# Shaping a minibinder against an RNA 2',3'-cyclic phosphodiesterase

The starting design is a helical minibinder of 64 residues, set against a bacterial RNA 2',3'-cyclic phosphodiesterase. All structures and effects on binding described here come from computer predictions of the interface, not from measurements.

Target: MRMANVRTFIAVNLGSSLHEKLAEVLEKFASSKASVKWVTPENAHLTLKFLGNVEESRLPDVSAACKRAVQGSKPVDIEVRAVGCFPTMKRPRVVWLGIQKGADELKELQHKVEAELERVGFPREDREFKAHLTIGRVKGQQGLSRLCQLIEAERGIFIGPMCVEKISIMKSQLRPAGPIYTELEAIPLE

Starting design: MTDKEKLINALLKQLRIQGYDAQLEEVKRRLENGEDVDDILDSSEFDEFSEESLDQVYYWAFAQ

In silico complex, binder last:
Amino acid sequence: MRMANVRTFIAVNLGSSLHEKLAEVLEKFASSKASVKWVTPENAHLTLKFLGNVEESRLPDVSAACKRAVQGSKPVDIEVRAVGCFPTMKRPRVVWLGIQKGADELKELQHKVEAELERVGFPREDREFKAHLTIGRVKGQQGLSRLCQLIEAERGIFIGPMCVEKISIMKSQLRPAGPIYTELEAIPLE
Amino acid sequence: MTDKEKLINALLKQLRIQGYDAQLEEVKRRLENGEDVDDILDSSEFDEFSEESLDQVYYWAFAQ
């Protein structure tokens, strides 16, 4: 049998201390009755690098690259704050939370992750990294006017602080009830 | 460049980078037939194109 592909990404998962607050915010937005696929707090994460389909035989190279990338990187205190949308707040297709405190440190970490992964064959993005956590994906036009009002009212919301103490090599599997994310490896910062 | 043009460019790039060759060719065909990129992105053919992959399309297109 040929190698299996594993949909792989490198991420910082949302700290469990913030799950209740995020659930509260999601419930508020869901009251719009908009057609949105909301991300569960347990699945919320900040993506450092999306690798796509990776042959299983290449996963050891990914692991080694990530371990090199975190050398010299200390844990980072961050704040999850503010709501944004792509493309715009008036036409949301993706709803996300921002990172305020610690964003520059995460950018530096992301650059190191991307550089080491490039050395093992995963191309760099030519777009500047901007840390964010996706919390919902709009699937239709129902309820969008109300959703926009709720998001605008919560534009500056503070979700909470957390400490980034590790990066995770994640596997993504799509299921009817939503994606299943499995942590293949946790790589602690130094 | 328009929002739709940004989305088209991002979608084609992400399909290529992520190794979705069959979907890439199908999307090219649908675009050539005049389908709107928002309708393509919302279609059931992308249910297997994981939510994380769709996030990358919008992020690449609009993060600035």

The binder's fourth helix lies across the target's strands and loops. Its Glu51 and Asp55 pair with the target's Arg137, while its Tyr58, Tyr59 and Phe62 gather around the target's Phe86. The first and third helices add contacts at the edges. Every substitution is in the binder, and each candidate is compared with the working design, the best so far.

## Candidate 1

Q: What do E48G+E52T do?

A: The pair is predicted to bind more weakly and is dropped. Binder Glu52 hydrogen-bonds to the target's His45 and Thr47 and rests against Phe50, while binder Glu48 only grazes target Leu174. The variant has no reliable placement. Threonine's shorter reach or glycine's flexibility could be responsible.

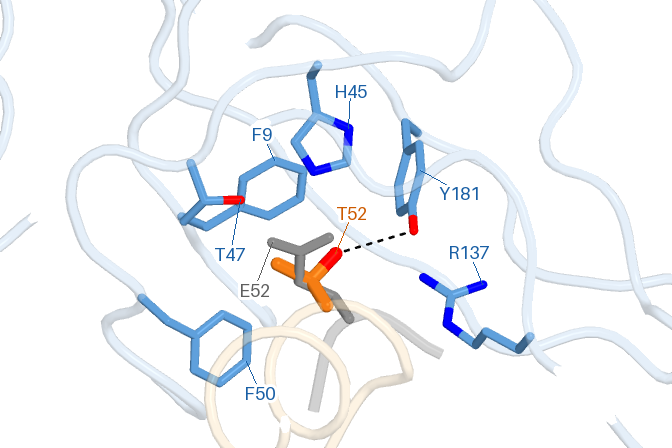
E52T near target His45, Thr47 and Phe50, with the old side chain gray, the new one orange and target residues blue. Throughout, dashed lines are the polar contacts of just the one model drawn; the description keeps to bonds found in a majority of the models.

## Candidate 2

Q: How does Y58Q fare?

A: It is expected to hurt, and Tyr58 stays. The tyrosine lies against the target's Phe86, Arg93 and Val94, and with glutamine the binder's position becomes uncertain. This patch probably needs a broad ring that a thin, polar side chain cannot replace.

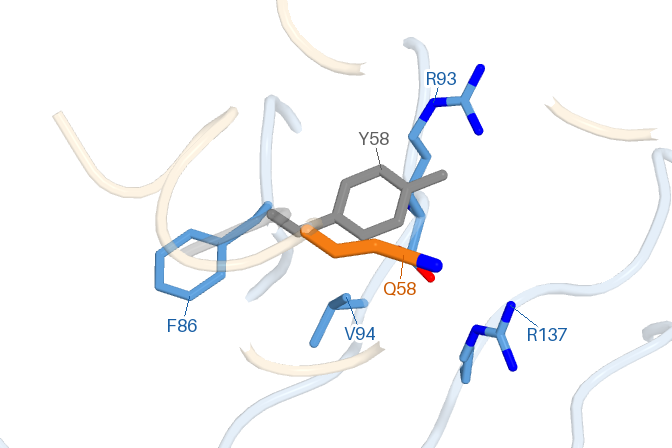
Y58Q beside target Phe86, Arg93 and Val94.

## Candidate 3

Q: What follows from D55K+A63K?

A: The candidate comes out behind in the prediction and is set aside. Binder Asp55 hydrogen-bonds to target Thr134 and forms a salt bridge with Arg137; binder Ala63 touches target Phe86. No dependable arrangement emerges with the lysines. Positive charge facing Arg137 is a plausible cause, though either substitution may contribute.

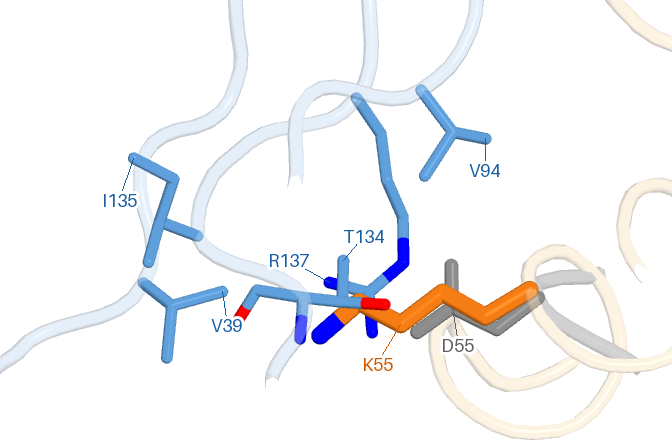
D55K laid onto the earlier design's pose, near target Thr134 and Arg137.

## Candidate 4

Q: What is the effect of Y59M?

A: Predicted binding is about the same, so Tyr59 remains. The tyrosine contacts the target's Phe86 and His132 and hydrogen-bonds to the backbone of Glu128 and Lys130. Methionine keeps only the His132 contact, suggesting that those hydrogen bonds are dispensable.

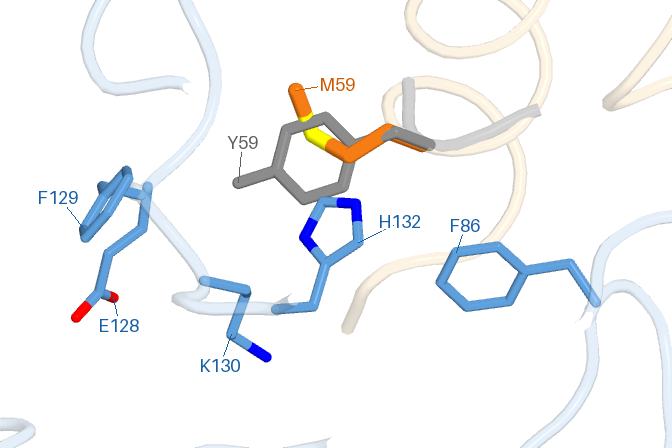
Y59M among target Phe86, Glu128, Lys130 and His132.

## Candidate 5

Q: What happens with E51D+A63E?

A: The predicted effect is negative, and neither is kept. Binder Glu51 forms salt bridges with the target's Lys37 and Arg137, and the variant cannot be placed with confidence. Aspartate keeps the charge but may fall short of these partners, while Glu63 may put charge against target Phe86.

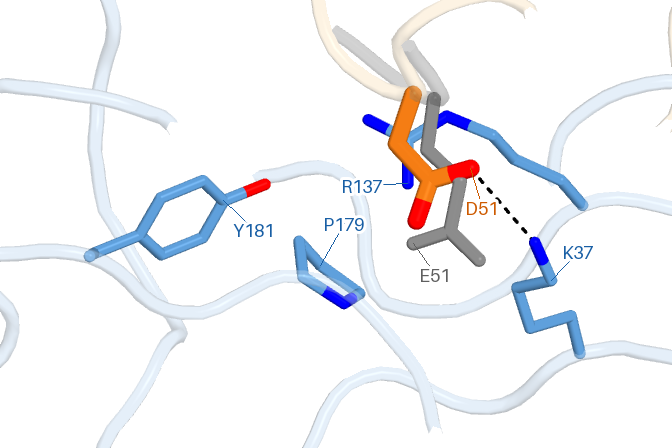
E51D near target Lys37, Arg137 and Pro179.

## Candidate 6

Q: How do E52S+Y59L turn out?

A: They fall far behind in the prediction and are discarded, leaving no trustworthy pose. Serine may be too small to cover target Phe50, and branched leucine may fit against His132 less well than tyrosine or methionine. Their separate effects are unknown.

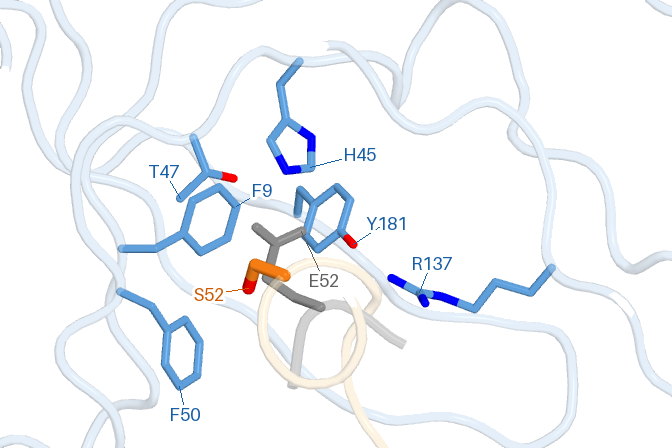
E52S near target His45, Thr47 and Phe50.

## Candidate 7

Q: What comes of I17L+S53A?

A: The prediction is essentially level, and the working design stands. Binder Ser53 hydrogen-bonds to target Arg7, whereas alanine leans on Phe50 instead. Binder Ile17 has no steady contact, and leucine merely brushes target Glu125. A small nonpolar contact may offset the lost hydrogen bond.

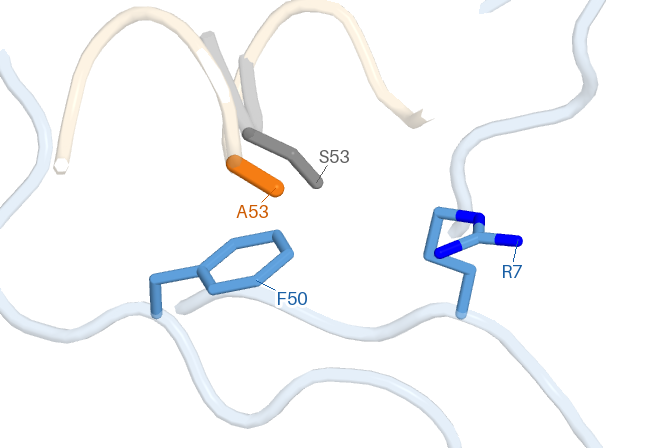
S53A beside target Arg7 and Phe50.

## Candidate 8

Q: What does E52I do?

A: It leaves predicted binding about unchanged and is not adopted. Isoleucine gives up glutamate's hydrogen bonds to the target's His45 and Thr47 but nestles among Phe9, His45, Phe50 and Tyr181. This ring-lined site apparently accepts hydrophobic contact in place of polar bonds.

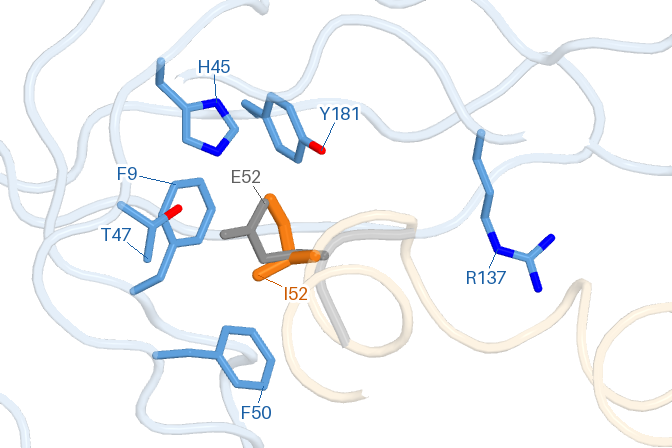
E52I among target Phe9, His45, Phe50 and Tyr181.

## Candidate 9

Q: How do E52W+A61R fare?

A: This pair is predicted to bind much more weakly and is dropped. Its placement is unresolved. Tryptophan may overfill the site that holds glutamate or isoleucine. Binder Ala61 lightly touches target Arg127, so an arginine there could also bring like charges together.

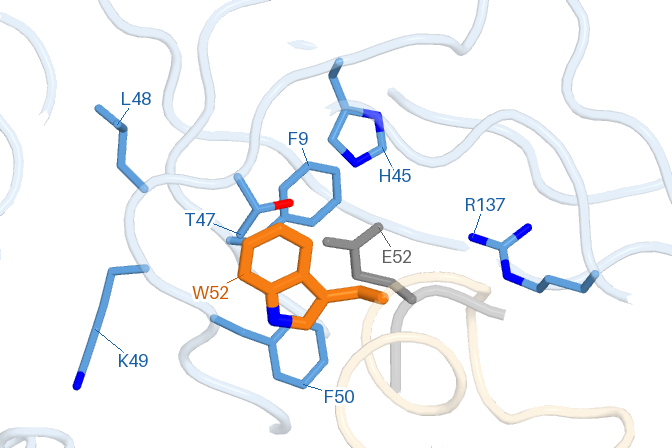
E52W laid onto the earlier design's pose, near target His45, Thr47 and Phe50.

## Candidate 10

Q: What is the result of D42E+F62I?

A: The predicted effect is strongly negative, so neither is retained. Binder Asp42 pairs with target Arg93, and binder Phe62 lies against the target's Phe86 and Pro87. The variant finds no convincing fit. Losing the flat ring may matter, as may lengthening the acid.

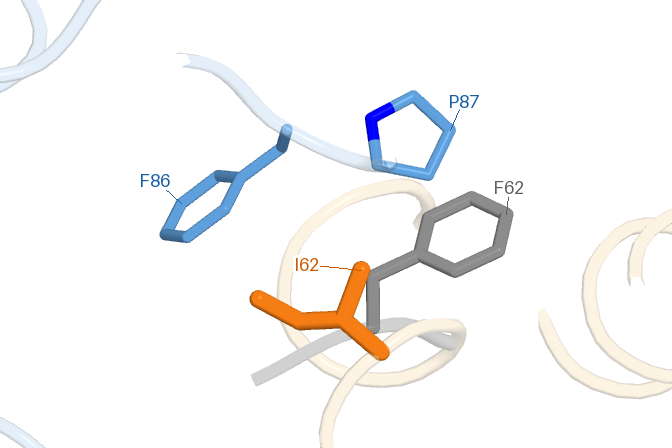
F62I beside target Phe86 and Pro87.

## Candidate 11

Q: What happens with K13H+Y59F?

A: The candidate is predicted to bind more tightly and becomes the working design. Binder His13 trades lysine's salt bridge with target Asp126 for a hydrogen bond to Glu125. Binder Phe59 loses tyrosine's hydrogen bonds to the target backbone, keeps Phe86 and His132, and adds Trp96. A plain ring may sit better in this aromatic cluster, but the gain belongs to the pair.

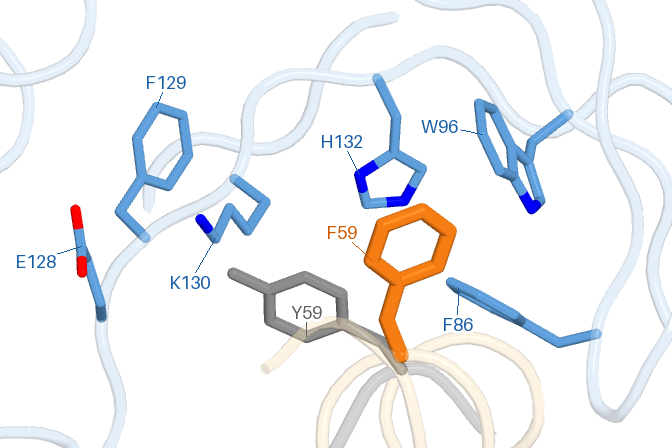
Y59F among target Phe86, Trp96 and His132.

## Candidate 12

Q: What does F62Y change?

A: Little changes in the prediction, and Phe62 stays. Either ring rests on the target's Phe86 and Pro87, so the added hydroxyl seems tolerated. New hydrogen bonds elsewhere, including binder Glu52 to target Thr47, bring no clear advantage.

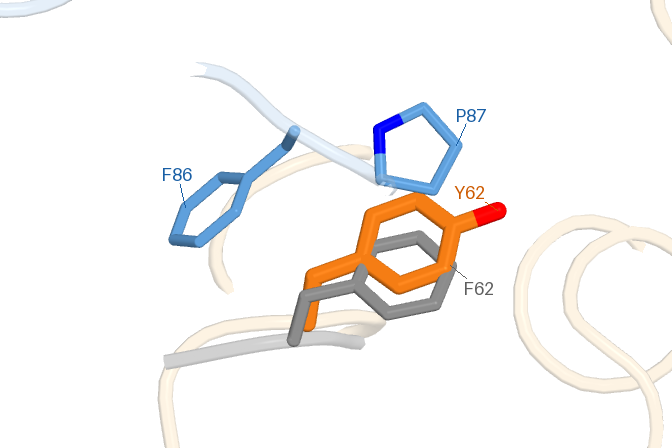
F62Y beside target Phe86 and Pro87.

## Candidate 13

Q: How do E51Q+F62H turn out?

A: They are expected to hurt greatly and are set aside. In the working design, binder Glu51 forms salt bridges with the target's Lys37, Arg137 and Lys139, which neutral glutamine cannot make. Histidine also offers target Phe86 a smaller, more polar ring. Either could explain why no clear binding arrangement is predicted.

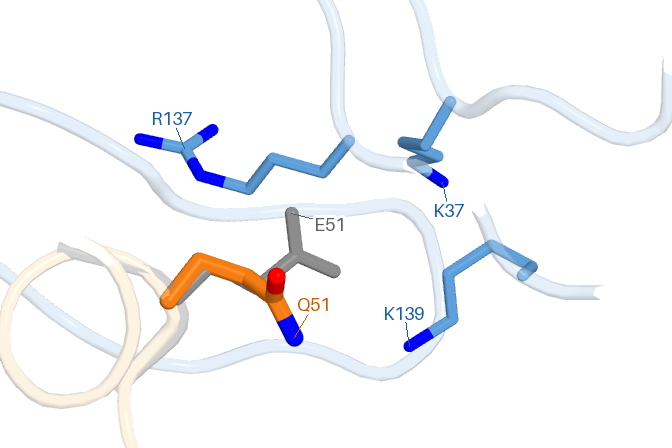
E51Q near target Lys37, Arg137 and Lys139.

## Candidate 14

Q: What is the effect of Q14F?

A: It comes out about even in the prediction and is not carried forward. Binder Gln14 skims target Glu125, whereas phenylalanine reaches Phe50. Meanwhile, binder Trp60 loses its hydrogen bonds to the target's Glu125 and Asp126, so gains and losses may cancel.

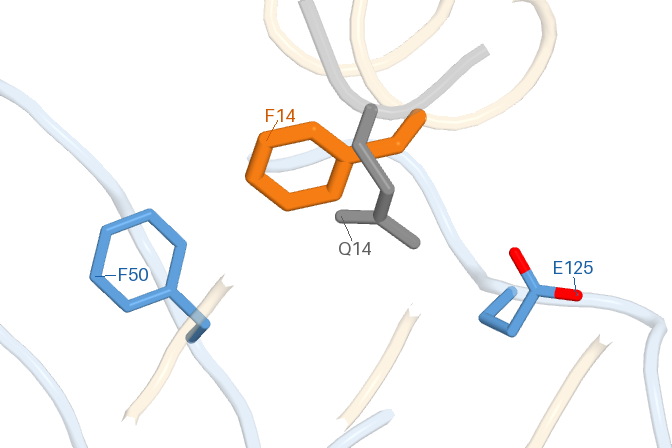
Q14F near target Phe50 and Glu125.

## Candidate 15

Q: What follows from W60Y?

A: It is expected to help and joins the working design. Binder Trp60 hydrogen-bonds to the target's Glu125 and Asp126. Tyrosine keeps the bond to Asp126 and lies along Glu125, Asp126 and Arg127, while binder Gln14 now bonds to Glu125. The smaller ring may fit this charged loop more closely, though contacts shift elsewhere too.

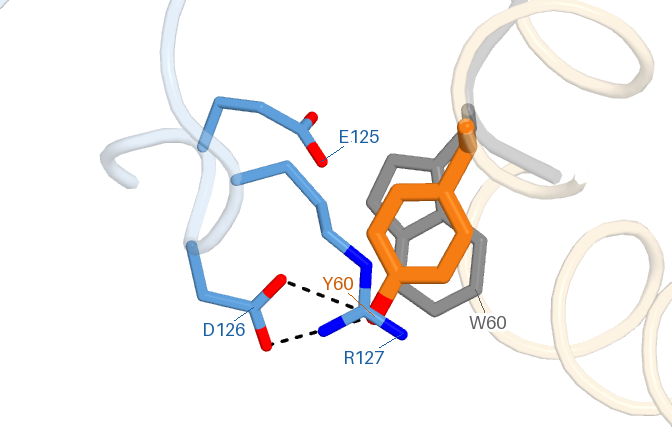
W60Y beside target Glu125, Asp126 and Arg127.

## Candidate 16

Q: How does F59S fare?

A: The predicted effect is negative, so Phe59 remains. Its ring contacts the target's Phe86, Trp96 and His132, whereas serine only grazes Phe86 and His132. Given the earlier methionine result, this site probably needs nonpolar bulk of a suitable shape, though not necessarily a ring.

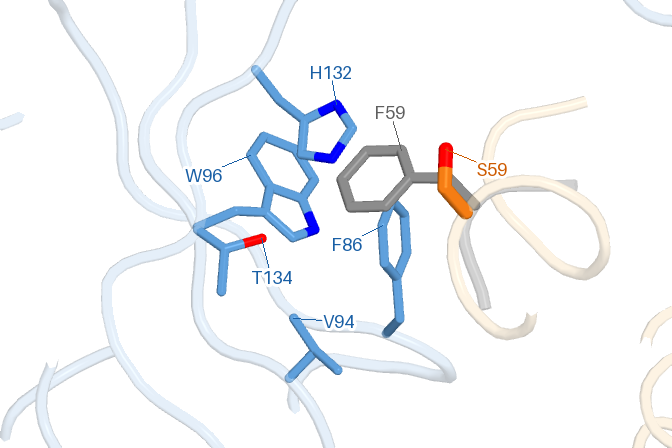
F59S among target Phe86, Trp96 and His132.

## Candidate 17

Q: What do V27A+L41I do?

A: The pair comes out ahead in the prediction and is kept. Neither binder Val27 nor Leu41 has a steady target contact; Ala27 still has none, and Ile41 only brushes target Arg93. Elsewhere, binder Ser53 gains contact with target Phe50 and binder Glu51 loses a backbone hydrogen bond to Arg137. These contacts do not explain the gain.

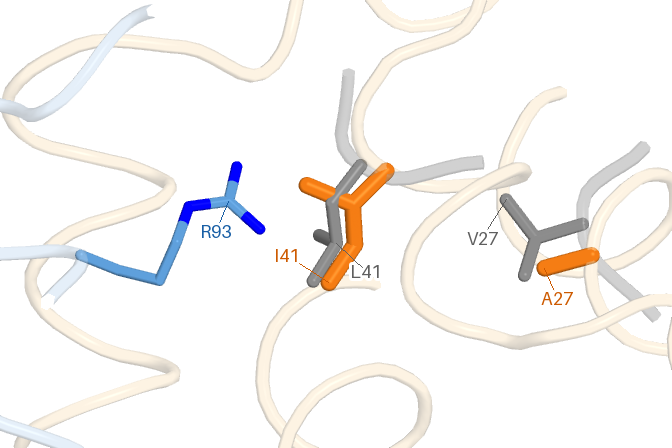
L41I and V27A, shown with target Arg93.

## The final design and what the target wants

The best design overall carries K13H+V27A+L41I+Y59F+W60Y. It is predicted to bind far more tightly than the starting design, with a confidently modelled interface.

Final design: MTDKEKLINALLHQLRIQGYDAQLEEAKRRLENGEDVDDIIDSSEFDEFSEESLDQVYFYAFAQ

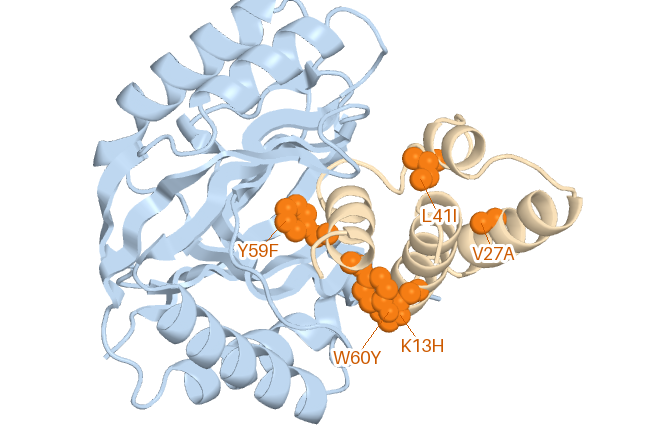
The whole final complex, with the target pale blue, the binder pale orange and the side chains that differ from the start as orange spheres.

The predictions favor an aromatic face on the binder's fourth helix: Tyr58 against the target's Arg93 and Val94, Phe59 among Phe86, Trp96 and His132, and phenylalanine or tyrosine at 62 against Phe86 and Pro87. At binder position 60, they prefer tyrosine to tryptophan along the target's Glu125–Arg127 loop.

Acidic side chains surround this face in the favored design. Binder Glu51 and Asp55 meet target Arg137, and binder Asp38 and Asp42 meet target Arg93. Binder position 52 accepts glutamate or isoleucine beside target Phe50.

The clearest things to avoid, according to the predictions, are glutamine at binder position 58 and serine at 59. Paired substitutions also caution, less directly, against shortening or neutralizing Glu51, reversing the charge at 55, putting very small or very bulky residues at 52, placing isoleucine or histidine at 62, and adding charge at 63.